Engineer: The target is the YcgL domain-containing protein CVV10_02780 from Gammaproteobacteria.

Target sequence: MDDKRLLCTVYRSPKREGMYLYVRKDADLGELPEGLRKVFGAPALAMNLLLHAGRPLARVPVETVMTAIREQGFYLQMPPAESEPPLPLARNPDDA

Starting nanobody, numbered sequentially along the chain: EVQLVESGGGLVQAGGSLRLSCVASGIGASLDAMAWYRQPPGNERDWVATIVNKITQYADSVKGRFTVSRDNAKNTLYLQMNSLEPEDTATYYCWDLEKDIWGQGTLVTVSS

Backbone model:
Amino acid sequence: MDDKRLLCTVYRSPKREGMYLYVRKDADLGELPEGLRKVFGAPALAMNLLLHAGRPLARVPVETVMTAIREQGFYLQMPPAESEPPLPLARNPDDA
Amino acid sequence: EVQLVESGGGLVQAGGSLRLSCVASGIGASLDAMAWYRQPPGNERDWVATIVNKITQYADSVKGRFTVSRDNAKNTLYLQMNSLEPEDTATYYCWDLEKDIWGQGTLVTVSS
């Protein structure tokens, strides 16, 4: 077994800008905690990514992500420093 | 309307411990998906810990030192902070991820 590499799928949250979900590529998203699914919304595929020590991630050590996926089935990347979410009622004037 | 109120902050010496509380109140209040953030003086608000159902995650800088937990009977989220360092000095905020609401913050100052 190759414990040094982990093929993962990254999803973007449509409900929370800046929130990403890392799972094993063939993960069943229905197994994720209900509270997570409610917060995250319908997952939008961002990319597939091979995780290993030679591929650093921008905001978090890659080993942290790999450990979380192996131990709990996912890693949830929380939004970075202060971001204002879009207003729910006003994305642009044409939507009003 | 749901409100979050943090408490338990204060002045502590390096190596010490504090426990922060975040009390949720109001109709529809729940603690199913919550997070702690902190804002060091003059800096951006940074993620500290998340709890979703029973699954917890921690920023690397606090892992092993901080523990998030909750008491649903009291509608209270806790952050136990051990082995505090001066770099932990910040205003700490709780965030209800489902309702997208924040508390007012509680100040923690860690002296060297």

Analyst: All structures and outcomes here come from computation, not from experimental measurement.

Engineer: What does p.Ile55Met/p.Leu97Val do to the nanobody?

Analyst: It ranks about level with the starting design, which remains the running best. In CDR2, Ile55 lies against the target's Gln72 and Phe74, while methionine keeps only Phe74. In CDR3, Val97 preserves leucine's backbone hydrogen bond to the target's Arg16 and its packing against Val39 and Met78. Both swaps stay hydrophobic, which may be why they are tolerated.

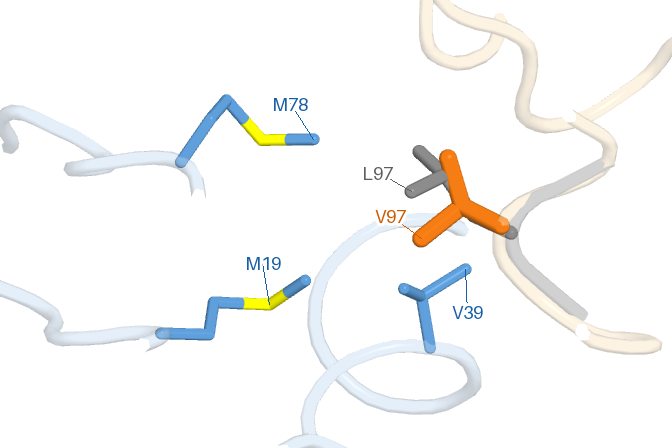
Position 97 in p.Leu97Val, with the old binder overlaid on the new pose: old side chain gray, new one orange, and target Met19, Val39 and Met78 blue. In every panel, a dashed line is a polar contact in that particular model; the description keeps to bonds found in a majority of the models.

Engineer: And p.Leu97Val alone?

Analyst: Again the ranking hardly moves, so leucine stays. Valine reaches the same target residues, Arg16, Val39 and Met78, although the binder's framework Glu44 loses touch with the target's Ala81. A shorter branched side chain apparently suffices here.

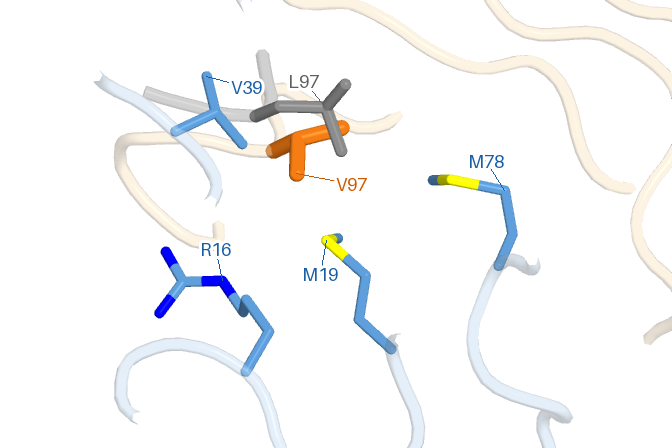
The p.Leu97Val site with target Arg16, Met19, Val39 and Met78.

Engineer: How does p.Val52Tyr/p.Leu97Ala fare?

Analyst: This variant is expected to be a much weaker binder. Val52, in CDR2, normally rests on the target's helical Gly35 and Leu36, but now no reliable complex is predicted. Tyrosine could crowd that helix, or alanine could leave too little hydrophobic surface at 97. The pair doesn't tell us which.

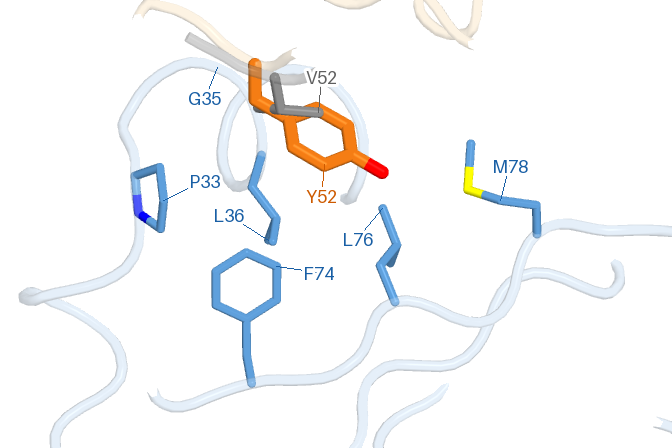
The p.Val52Tyr site with target Pro33, Gly35, Leu36, Phe74, Leu76 and Met78.

Engineer: What about p.Asn53Gly/p.Trp95Tyr?

Analyst: The ranking is essentially unchanged, and neither mutation is kept. In CDR2, glycine gives up Asn53's contact with the target's Pro33. In CDR3, Trp95 covers the target's Met78 and Pro79, whereas tyrosine only grazes Arg16. The binder's Tyr37 and Trp102 replace its Glu44 against the target's Ala81, which might offset those losses.

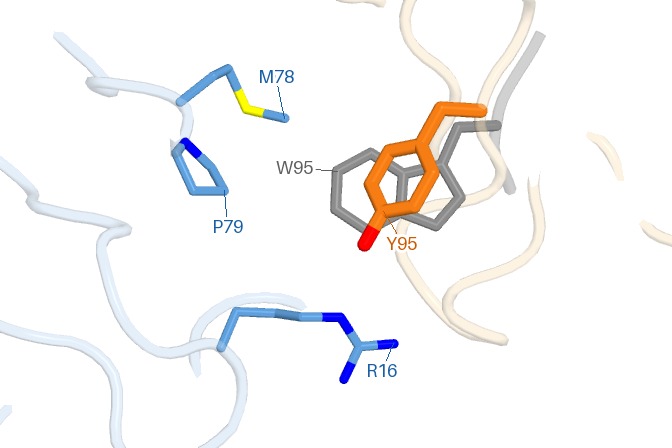
The p.Trp95Tyr site with target Arg16, Met78 and Pro79.

Engineer: What happens with p.Val52Ile?

Analyst: It is predicted to improve binding and becomes the running best. Isoleucine meets the same target residues as valine, Gly35 and Leu36, so no new partner explains the gain. Its extra carbon plausibly fills the space against this nonpolar stretch of helix more snugly.

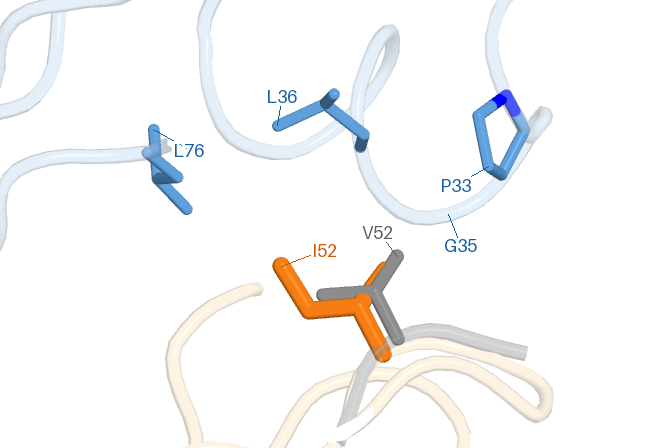
The p.Val52Ile site with target Pro33, Gly35, Leu36 and Leu76.

Engineer: With Ile52 in place, what does p.Leu97Trp/p.Asp100Tyr do?

Analyst: It ranks far worse than the running best. The earlier design has Leu97 and its CDR3 neighbour Asp100 both engaging the target's Arg16, while this variant has no dependable pose. The aromatic rings may be too bulky, and an acid beside arginine is lost, but neither mutation can be singled out.

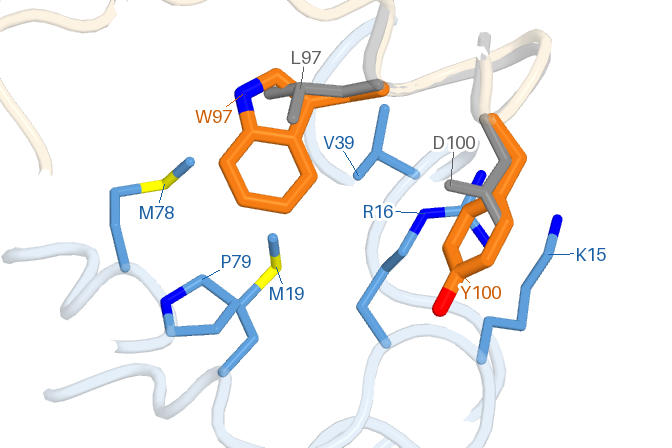
The p.Leu97Trp/p.Asp100Tyr variant overlaid on the earlier pose, with target Arg16, Met19, Val39, Met78 and Pro79.

Engineer: And p.Ile52Gln/p.Leu97Tyr?

Analyst: The pair is predicted to impair binding severely, and the nanobody shifts on the target. Gln52 leaves the target's Gly35 and Leu36 and merely brushes Gln72 and Phe74 through Leu76. Tyr97 lies against the target's Leu76 and Met78, without leucine's links to Arg16 and Val39. Polarity at 52, bulk at 97, or both could be displacing the loops.

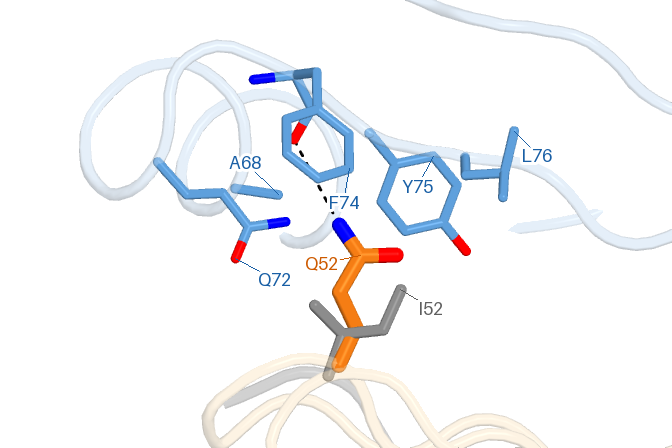
The p.Ile52Gln site, with the old binder overlaid on the new pose, beside target Ala68, Gln72, Phe74, Tyr75 and Leu76.

Engineer: Where does p.Asn53Asp/p.Glu98Asp land?

Analyst: About even with the running best, which stands. Asp53 retains the hydrogen bond that Asn53 makes in that design to the target's Gly35 backbone, but loses Pro33. In CDR3, Asp98 keeps the backbone bond to the target's Arg16 and adds a salt bridge with Lys38. Exposed ion pairs compete with water, so this one may be worth little.

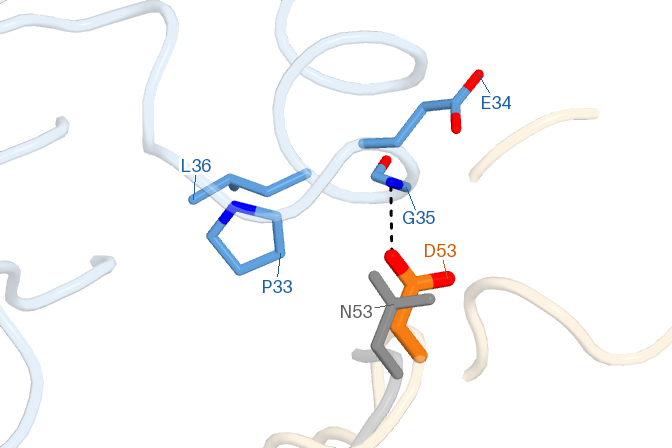
The p.Asn53Asp site with target Pro33, Glu34, Gly35 and Leu36.

Engineer: What comes of p.Ile52Val/p.Gln57Gly?

Analyst: A far weaker binder is expected, with no trustworthy pose. Gln57, in CDR2, normally lies along the target's strand at Tyr75 and Leu76, hydrogen bonding to Gln72 and the Leu76 backbone. Glycine has no side chain to do that. Since Val52 only restores the starting residue, losing glutamine is the likelier cause.

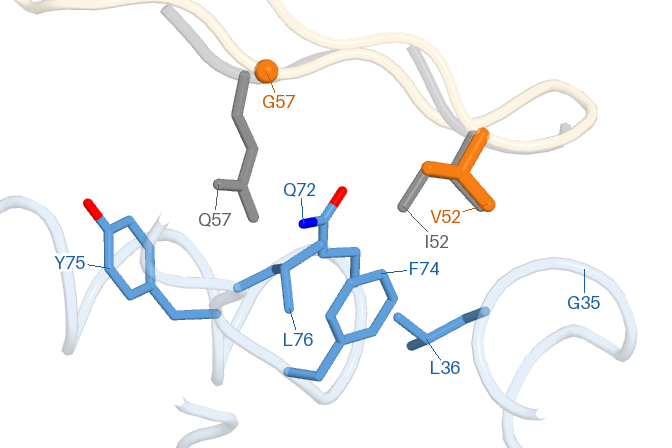
The p.Ile52Val/p.Gln57Gly sites with target Gly35, Leu36, Gln72, Phe74, Tyr75 and Leu76.

Engineer: How does p.Asn53Tyr compare?

Analyst: It ranks better and joins Ile52 in the running best. Tyrosine trades asparagine's Pro33 contact and Gly35 hydrogen bond for packing against the target's Gly35. Glycine leaves a helix surface open, which may suit a broad ring. Nearby, the binder's Ile52 moves from the target's Gly35 to Val39, and its Ile55 from Gln72 to Pro33, so the loop's resettling could contribute too.

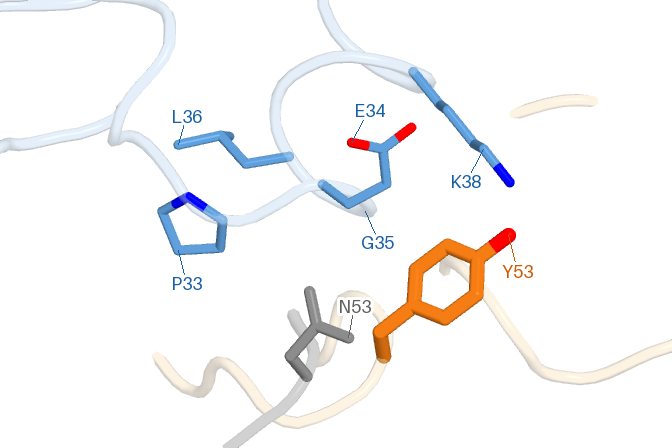
The p.Asn53Tyr site with target Pro33, Glu34, Gly35, Leu36 and Lys38.

Engineer: What is the effect of p.Gln57Val?

Analyst: Predicted binding is heavily impaired. Valine only skims the target's Gln72, losing glutamine's hydrogen bonds and its packing along Tyr75 and Leu76. Farther away, the binder's Leu97 stops packing against the target's Arg16, Met19 and Val39. This suggests that glutamine's reach and polar tip help seat the whole nanobody.

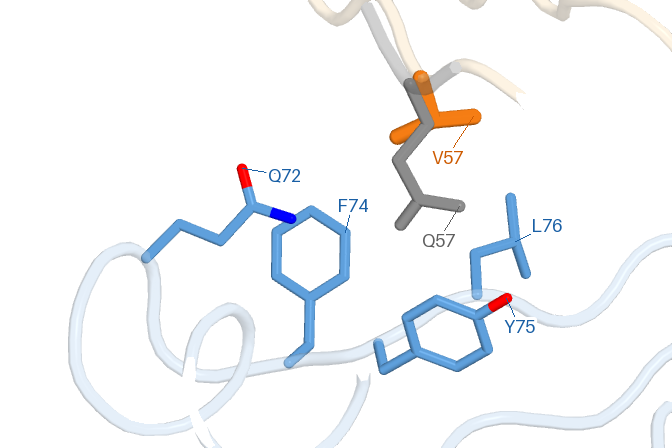
The p.Gln57Val site with target Gln72, Phe74, Tyr75 and Leu76.

Engineer: And p.Tyr53Thr?

Analyst: That ranks worse, so tyrosine stays. Threonine makes only glancing contact with the target's Pro33 and Gly35, while the binder's Ile52 loses Val39 and its Ile55 loses Pro33. The binder's Glu98 gains a salt bridge with the target's Lys38, yet that doesn't make up the difference. Threonine seems too small to stand in for the ring.

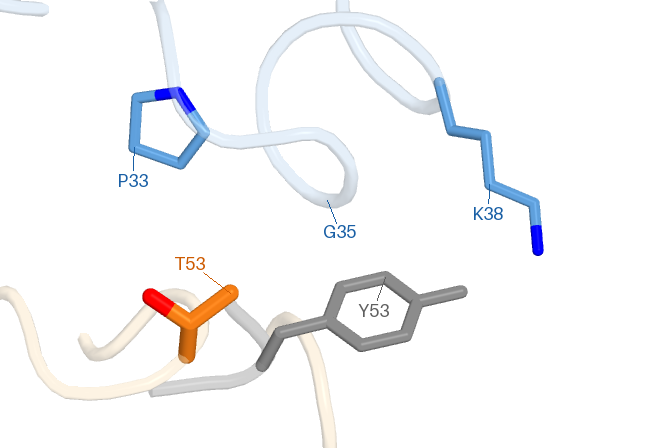
The p.Tyr53Thr site with target Pro33, Gly35 and Lys38.

Engineer: What does p.Leu97Lys/p.Asp100Trp give?

Analyst: It ranks much worse, and no credible complex emerges. In the running best, Leu97 nestles among the target's Arg16, Met19, Val39 and Met78, and Asp100 forms a salt bridge with Arg16. Lysine would bring positive charge into a largely greasy patch beside arginine, and tryptophan cannot form the bridge. Either could be responsible.

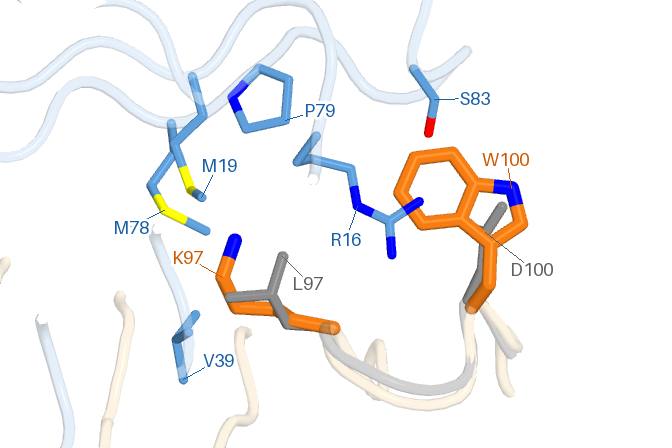
The p.Leu97Lys/p.Asp100Trp variant overlaid on the earlier pose, with target Arg16, Met19, Val39, Met78 and Pro79.

Engineer: How about p.Gln57Arg?

Analyst: Arginine is expected to make a far weaker binder. It still touches the target's Tyr75, but the hydrogen bonds to Gln72 and the Leu76 backbone disappear. Length and polarity alone seem insufficient. Glutamine's neutral amide both donates and accepts hydrogen bonds, whereas arginine's larger, charged tip only donates.

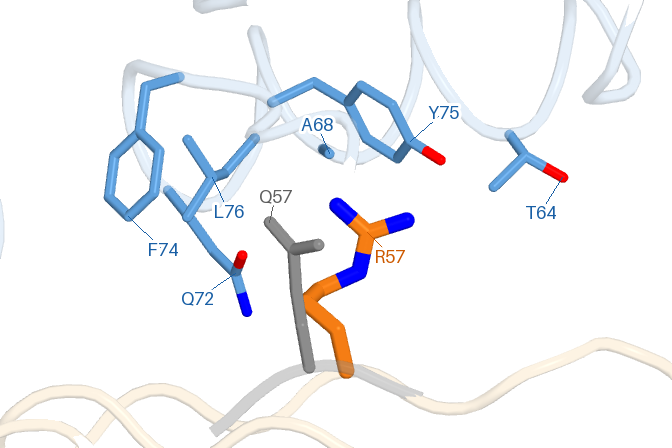
The p.Gln57Arg site with target Thr64, Ala68, Gln72, Phe74, Tyr75 and Leu76.

Engineer: What happens with p.Ile55Val/p.Glu98Gln?

Analyst: This variant is expected to be a stronger binder, and both mutations enter the running best. Val55 keeps the target's Pro33 and Phe74 but lets go of Leu36. Gln98 keeps the target's Val39 and adds a backbone hydrogen bond to Arg16. The binder's Tyr53 also reaches Val39, while its Leu97 loses packing against Arg16 and Met78. A neutral amide may sit more comfortably beside valine than an acid does, but the credit belongs to the pair.

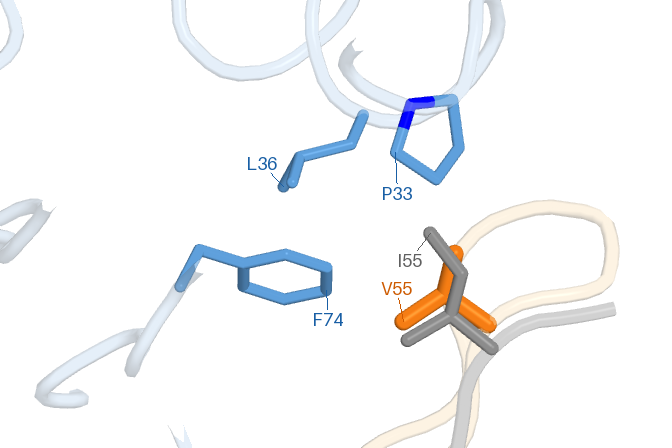
The p.Ile55Val site with target Pro33, Leu36 and Phe74.

Engineer: And p.Ile52Arg?

Analyst: The ranking drops sharply, and the complex can no longer be placed with confidence. Ile52 sits against the target's Leu36 and Val39, where a long, charged side chain would probably be hard to accommodate. Isoleucine stays.

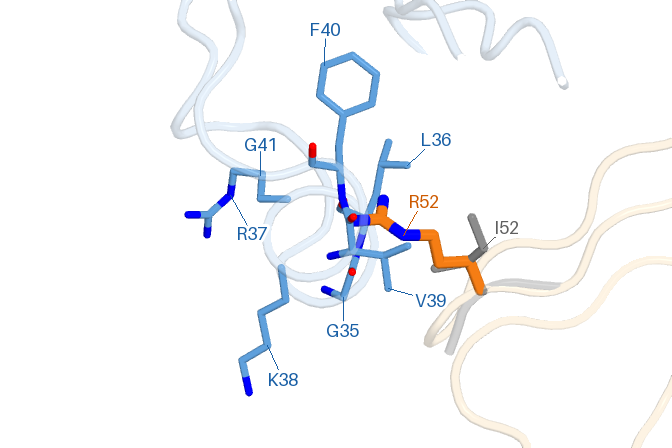
The p.Ile52Arg variant overlaid on the earlier pose, with target Gly35 through Gly41.

Engineer: Which design is best overall?

Analyst: The one carrying p.Val52Ile/p.Asn53Tyr/p.Ile55Val/p.Glu98Gln. It ranks far better than the start, and its interface is predicted with confidence.

Its sequence is: EVQLVESGGGLVQAGGSLRLSCVASGIGASLDAMAWYRQPPGNERDWVATIIYKVTQYADSVKGRFTVSRDNAKNTLYLQMNSLEPEDTATYYCWDLQKDIWGQGTLVTVSS

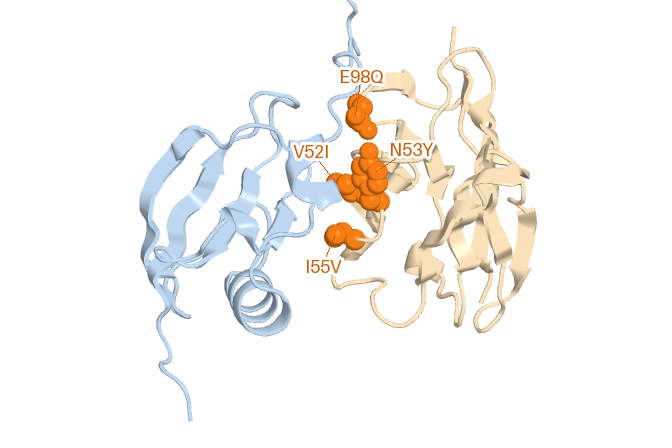
The whole final complex, with the target pale blue, the binder pale orange and side chains that differ from the start as orange spheres.

Engineer: What does this target want from a binder?

Analyst: The predictions favor hydrophobic cover for the target's helix at Gly35, Leu36 and Val39, supplied by isoleucine at binder position 52 and tyrosine at 53. They also favor glutamine at 57, hydrogen bonding to the target's Leu76 backbone. Valine at 55, against the target's Pro33 and Phe74, and glutamine at 98 are favored as a pair.

Around the target's Arg16, the best model has backbone hydrogen bonds from binder residues 97 and 98 and a salt bridge from Asp100. Position 97 takes a modest aliphatic side chain, with leucine and valine ranking alike. The binder's Trp47, Thr50 and Trp95 cover the target's Met78, and its Tyr37 hydrogen bonds to the Pro79 backbone.

The predictions argue against arginine at 52, threonine in place of Tyr53, and valine or arginine at 57. Glycine at 57, tyrosine or glutamine at 52, alanine, lysine or aromatics at 97, and aromatics at 100 also look risky, though these appear only in paired mutations. Variants that gain a salt bridge to the target's Lys38 rank no better, so close packing and the glutamine at 57 look like the better priorities.